A tyrosine on a helix of the perlucin-like protein from Mytilus californianus lay at the heart of the site, flanked by a leucine and by loops bearing isoleucines and acidic residues. The design set against it was a helical minibinder of 75 residues. All structures and outcomes below were computed, with binding judged from the modelled interface and never measured.

Target sequence: MFSSDALSWYLAESSCRGHGARLAEVTTKAQSDYLISMVKILKNGHEYWLGGRDDIIEGTWQWASSDRVFTYTAWGPSNPSNSGGNEDCLHLHDFGSDGIKWNDILCQRAMKFICEKQLDSDNSEIIG

Starting binder: SEAIVKNMEKKGKQAAEMVKGSPELQKEIKEIVDEFKEIVKKLKKAGKDTIENVANALRPLHFRMQLLVSGYLMQ

Modelled complex:
């Protein structure tokens, strides 16, 4: 789900949660490729918050809803900037010829965002 | 754990500067930081001040603090 509104990362996460969703957590290349293809098809801009941030406690990049430390990454050139003490959050950024990749930027900046909802056509009792 | 408390205090000062036009929001931010300090004190007294426990207690407070800043900046 792609927003039309631009909000800070914090307001964006709150907005997603208000719809029973979360900012998108991109943990595989296949998921990344899907989101990038949708970003290009929708013609709604290429800059979107994702659900990652530099954790204030551990100083490591973690997904906000799952609390998982990043393993898969798709950082653009020279990123993350890894500036200590700053409020840095993950977004998709258009690096021109390098393509749409991950960047970090001030979390209070307003940006469009992607919510993901784990919609299951089955009930929660069917596993695997 | 002292580093985590110092980092939260630093974040509180940064947030208070961002809302410098609102003494009310500066007070709310100070109260959030004070709440964090009380939680850490209670965890230390109980012998449960692991990085995981402190982080789990802190994240909602930090999120709440940053929402206050976001709401102010949006105006």
């Amino acid at each position: 789900m792609f927003s039309s509104d631009a909000l800070s990362w914090y307001l964006a996460e709150s907005s997603c949660r208000g719809h029973g969703a979360r900012l998108a957590e991109v943990t595989t290349k296949a998921q990344s490729d899907y989101l990038i293809s949708m970003v290009k098809i929708l013609k709604n801009g290429h800059e979107y918050w994702l659900g990652g941030r530099d954790d204030i406690i551990e100083g490591t990049w973690q997904w906000a809803s799952s609390d998982r430390v990043f393993t898969y990454t798709a950082w653009g050139p020279s990123n993350p900037s890894n500036s200590g003490g700053n409020e840095d959050c993950l977004h998709l950024h258009d690096f021109g010829s390098d393509g749409i990749k991950w960047n970090d930027i001030l979390c209070q900046r307003a940006m469009k965002f992607i919510c993901e909802k784990q919609l299951d056509s089955d009930n929660s009792e069917i596993i695997g | 754990s002292e580093a985590i408390v110092k980092n939260m205090e630093k974040k509180g000062k940064q947030a208070a500067e961002m809302v410098k036009g609102s003494p009310e929001l500066q007070k709310e931010i100070k109260e959030i930081v004070d709440e964090f300090k009380e939680i850490v004190k209670k965890l230390k007294k109980a012998g449960k001040d692991t990085i995981e426990n402190v982080a789990n207690a802190l994240r909602p407070l930090h999120f709440r603090m940053q929402l206050l800043v976001s709401g102010y900046l949006m105006q």

Initially, the binder's third helix covered target Y10 and L11, reaching target I56 and I57 on one side and S8 and Q108 on the other. Each mutant was made from the current lead, at first the starting binder, and compared with it. Replacement positions always refer to the binder.

The first mutant combined E to Q at position 52 with G to K at position 71, third-helix sites without steady target contacts. The modelled interface improved, and this became the current lead. Binder K71 grazed target L11, Q52 remained unengaged, and binder R59 switched its salt bridge from target D55 to D67. Less negative charge may have suited the acidic site, but neither replacement was tested alone.

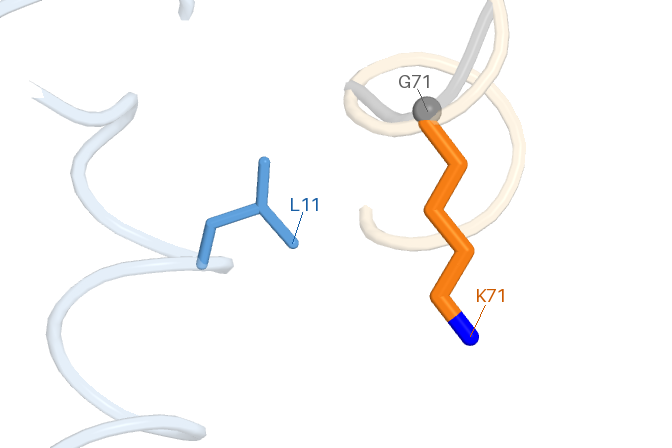
G to K at position 71 beside target L11, with the old side chain gray, the new one orange and target residues blue. Dashes in these pictures mark polar contacts in a single prediction; the text follows the consensus of the predictions, so the two can differ.

In the first helix, I to M at position 4 replaced a residue lightly touching target I56 and I57. The change was predicted to be essentially neutral and was not kept. Methionine made the same glancing contacts, suggesting that either hydrophobic side chain could serve.

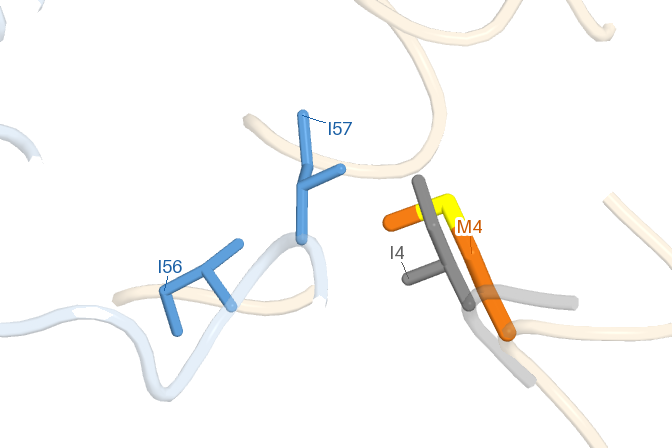
I to M at position 4, with target I56 and I57.

S to T at position 70 altered a serine that hydrogen-bonded to target S8 and Q108 and rested against L11. The modelled interface deteriorated sharply, and the binder could not be placed reliably. Threonine retains a hydroxyl, so its added methyl group probably crowded a tight space.

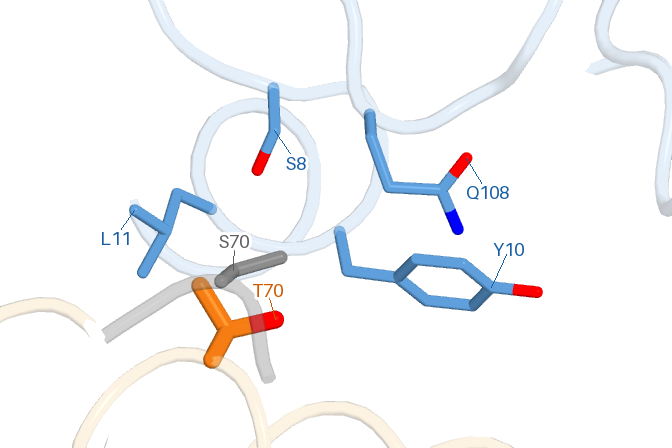
S to T at position 70, with target S8, Y10, L11 and Q108.

K to Y at position 11, where lysine formed a salt bridge with target D88, accompanied S to Q at position 70, the partner of target S8 and Q108. The pair was predicted to be strongly deleterious, leaving no dependable binding mode. Lost charge pairing, extra bulk at 70, or both could have been responsible.

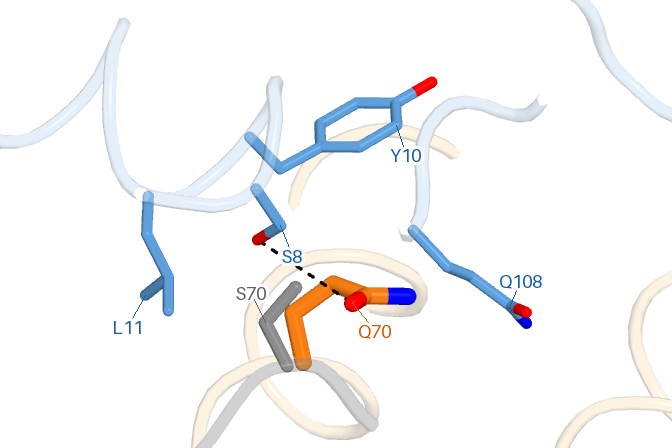
S to Q at position 70, with target S8, Y10, L11 and Q108.

Another mutant carried L to Y at position 67, which lay against target Y10 and L11, and S to A at position 70, beside target S8 and Q108. A large deterioration followed in the model, and the binder's placement became uncertain. Alanine cannot make serine's side-chain hydrogen bonds, while tyrosine may have overfilled the leucine's space.

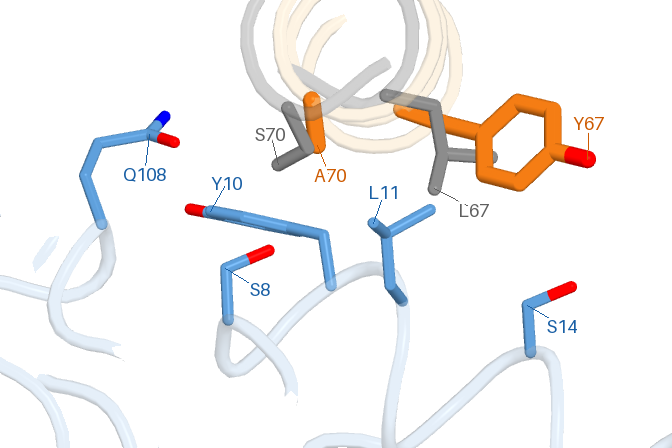
L to Y at position 67 and S to A at position 70, with target S8, Y10, L11, S14 and Q108.

K to A at position 10 and K to I at position 71 exchanged lysines that brushed target G85 and L11, respectively. The modelled interface deteriorated greatly. Binder A10 had no steady contact, and I71 still brushed target L11. These small differences did not explain the result, although reduced positive charge may have contributed.

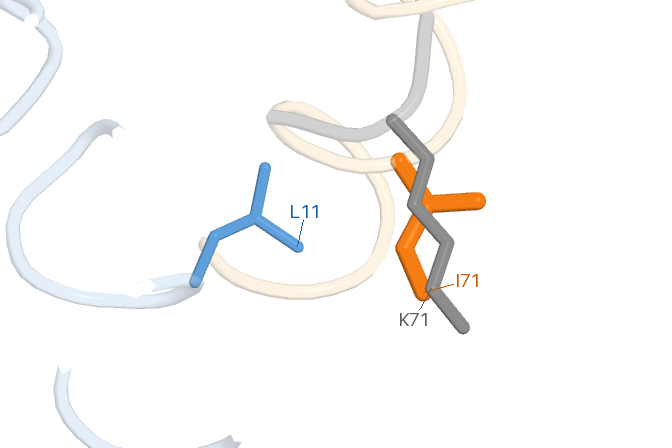
K to I at position 71, with target L11.

L to I at position 73 changed a residue in marginal contact with target Q108. It was predicted to be deleterious. The contact persisted and offered no explanation, though the β-branched isoleucine is generally less suited to a helix.

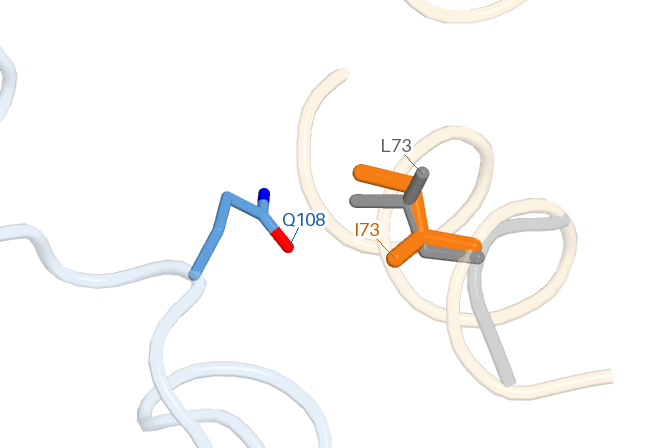
L to I at position 73, with target Q108.

I to L at position 51 was paired with L to R at position 73, where the old residues skimmed target I57 and Q108, respectively. Here the modelled interface deteriorated. Binder L51 lost its light contact, while R73 still skimmed target Q108. Either replacement could have carried the cost.

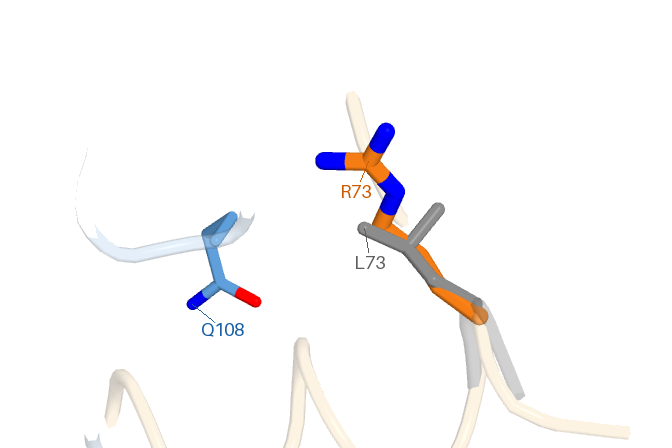
L to R at position 73, with target Q108.

V to S at position 69 replaced a valine nestled against target Q108. The prediction was strongly deleterious, with no trustworthy arrangement of the complex. The smaller, polar serine probably could not supply the same nonpolar packing.

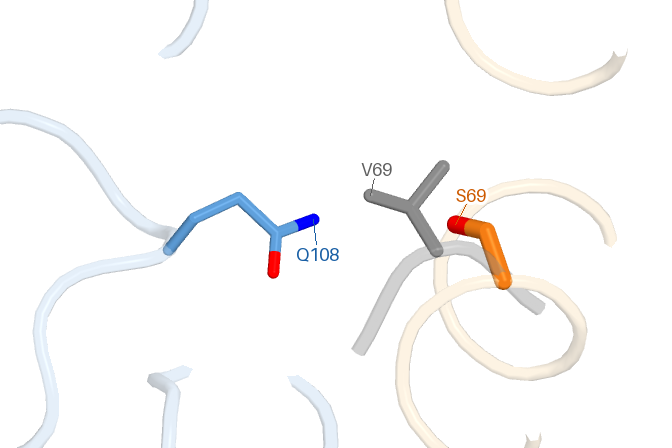
V to S at position 69, with target Q108.

Q to M at position 66 came with L to K at position 67. The glutamine had contacted target Y10 and hydrogen-bonded to Q108, and the leucine had covered target Y10 and L11. The modelled interface deteriorated severely, and the binder's position was unresolved. Removing an amide and putting charge on a hydrophobic patch were both plausible causes.

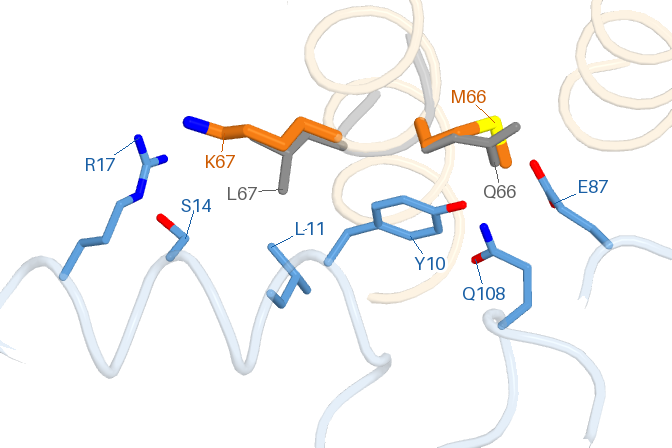
Q to M at position 66 and L to K at position 67, with target Y10, L11, S14, R17, E87 and Q108.

K to E at position 10, at the fringe near target G85, joined S to N at position 70, which bonded to target S8 and Q108. Together they were predicted to be highly deleterious, and no reliable complex emerged. Asparagine may have been too large, and glutamate may have been repelled by the acidic surface.

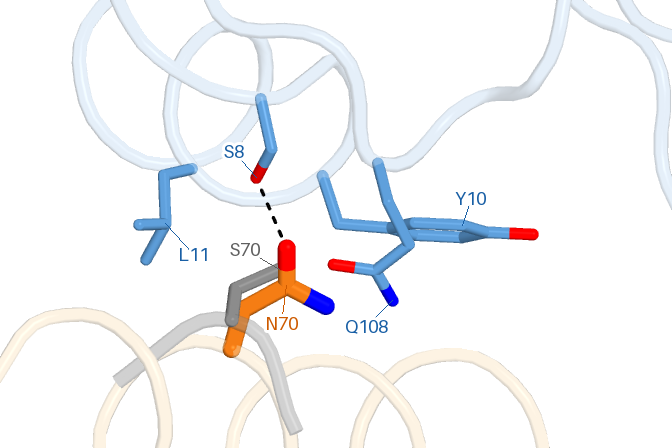
S to N at position 70, with target S8, Y10, L11 and Q108.

R to F at position 59 was combined with L to A at position 67. The arginine had touched target I56 and paired with D67, close to the like-charged R53; the leucine had contacted target Y10 and L11. The modelled interface deteriorated drastically and lacked a credible pose. Loss of the salt bridge could not be separated from loss of hydrophobic bulk.

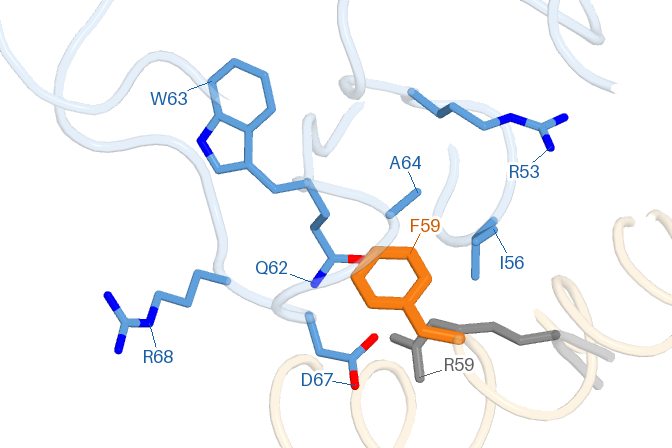
R to F at position 59, with target R53, I56, D67 and nearby residues.

L to K at position 58 changed a leucine that had no steady target contact in the current lead. It was predicted to be beneficial and was carried forward. Lysine lay against target I56 and hydrogen-bonded to the backbone of D55 and I56, while binder N7 gained a hydrogen bond to target E58. Its long chain apparently let the amino group reach the loop's carbonyl oxygens.

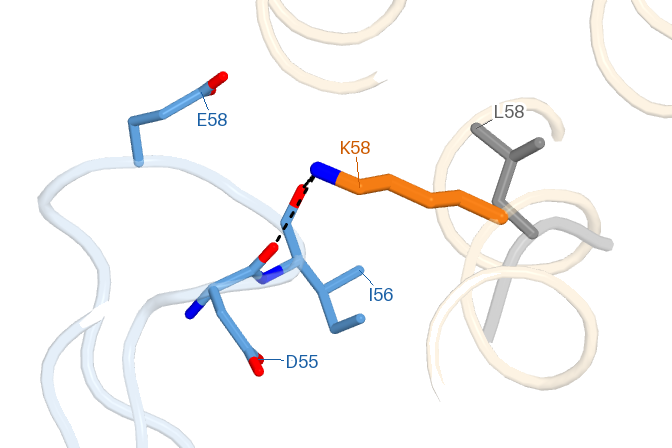
L to K at position 58, with target D55, I56 and E58.

H to R at position 62 accompanied S to M at position 70. The histidine had hydrogen-bonded to target D55 and E87 and touched I56; the serine had bonded to target S8 and Q108. This mutant was predicted to be very deleterious, with no well-defined placement. Both longer side chains may have caused crowding, so the effect of arginine alone remained unknown.

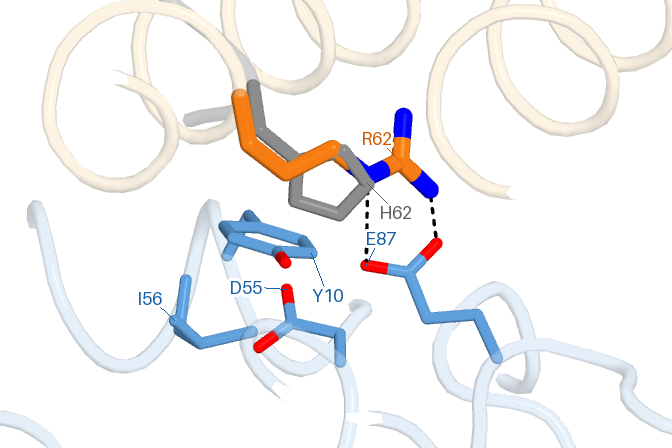
H to R at position 62, with target Y10, D55, I56 and E87.

I to L at position 51, in faint contact with target I57, was next paired with S to L at position 70, the neighbor of target S8, L11 and Q108. The modelled interface deteriorated heavily, leaving the binding mode in doubt. Leucine at 70 added bulk and removed the hydroxyl, making it the likelier cause, though this was not isolated.

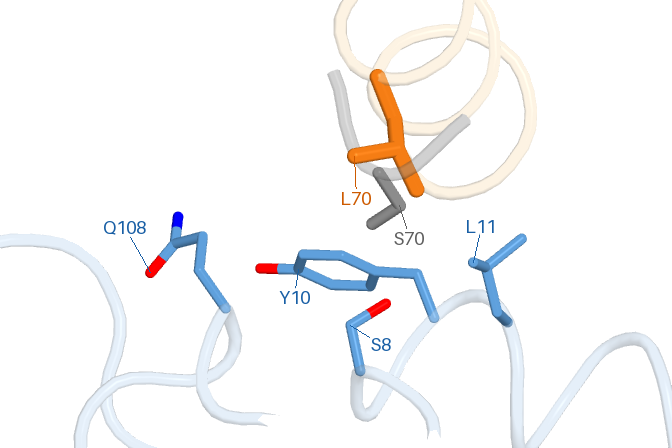
S to L at position 70, with target S8, Y10, L11 and Q108.

R to K at position 59 altered the residue that touched target I56 and paired with D67 near R53. The modelled interface improved, giving a new current lead. Lysine kept the I56 contact and the salt bridge without the close approach to R53, which probably eased repulsion. Binder K11 also paired with target D88 and binder H62 bonded to target Y10, while several contacts with target E87 disappeared.

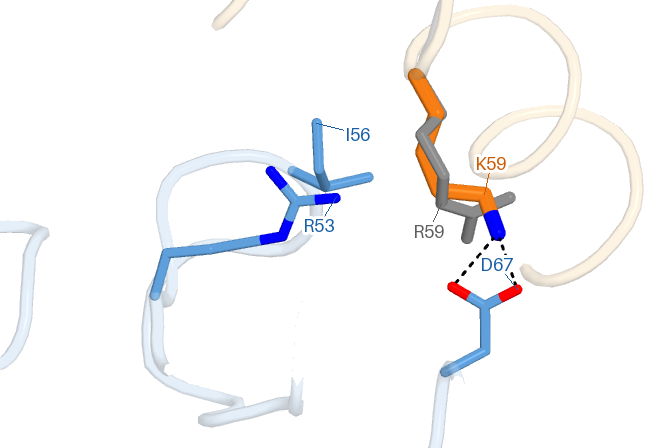
R to K at position 59, with target R53, I56 and D67.

Q to R at position 66 replaced the glutamine that lay on target Y10 and hydrogen-bonded to Q108. The replacement was predicted to be markedly deleterious. Arginine still touched target Y10 and formed a salt bridge with E87, but the bonds to Q108 vanished, as did those from binder K11 to target D88 and binder Q14 to target N86. The new charge pair apparently could not compensate.

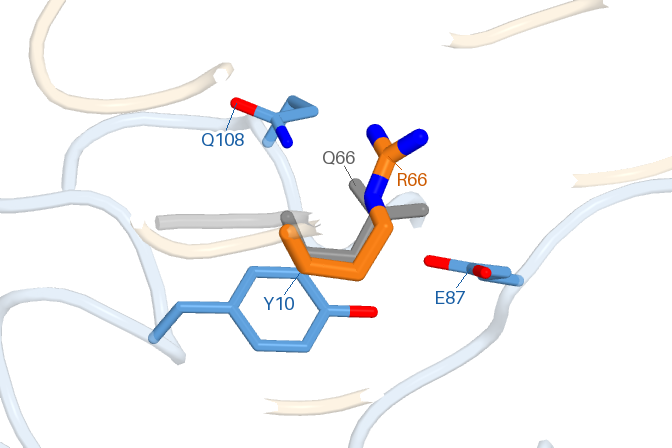
Q to R at position 66, with target Y10, E87 and Q108.

S to T at position 70 was retried on the current lead, where serine still bonded to target S8 and Q108 and touched L11. Again the modelled interface deteriorated steeply, and no convincing complex formed. The gains elsewhere seemingly had not made room for the methyl group.

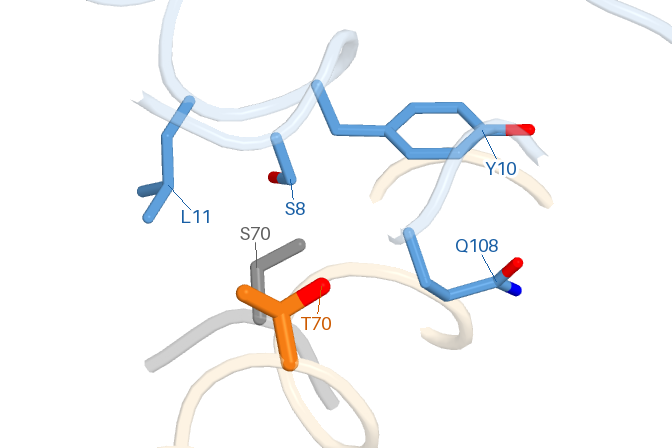
S to T at position 70 in the updated binder, with target S8, Y10, L11 and Q108.

The best design thus carried E to Q at position 52, L to K at position 58, R to K at position 59 and G to K at position 71. Its interface was confidently predicted and greatly improved over the start.

Final binder: SEAIVKNMEKKGKQAAEMVKGSPELQKEIKEIVDEFKEIVKKLKKAGKDTIQNVANAKKPLHFRMQLLVSKYLMQ

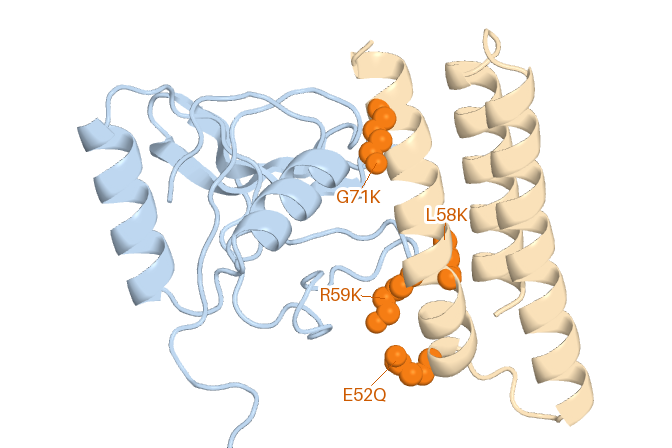
The final complex, with the target pale blue, the binder pale orange and side chains differing from the start as orange spheres.

For this target, the predictions favored a small hydroxyl-bearing side chain at binder position 70, facing target S8 and Q108. Every mutant lacking that serine fared far worse, although only threonine was tested alone. Glutamine at 66 and valine at 69 were favored for hydrogen bonding and packing against target Q108. Binder F63 and L67 covered target Y10, and H62 linked it to D55, but F63 was never varied and the others changed only in pairs.

Along the acidic loops, the models favored lysine at binder position 58 for the backbone of target D55 and I56, and at 59 for target D67, clear of R53. They also supported keeping leucine at 73 and, less directly, lysines at 10, 11 and 71. The predictions argued against added bulk at 70, a small polar residue at 69, and trading the hydrogen bonds at 66 for a salt bridge.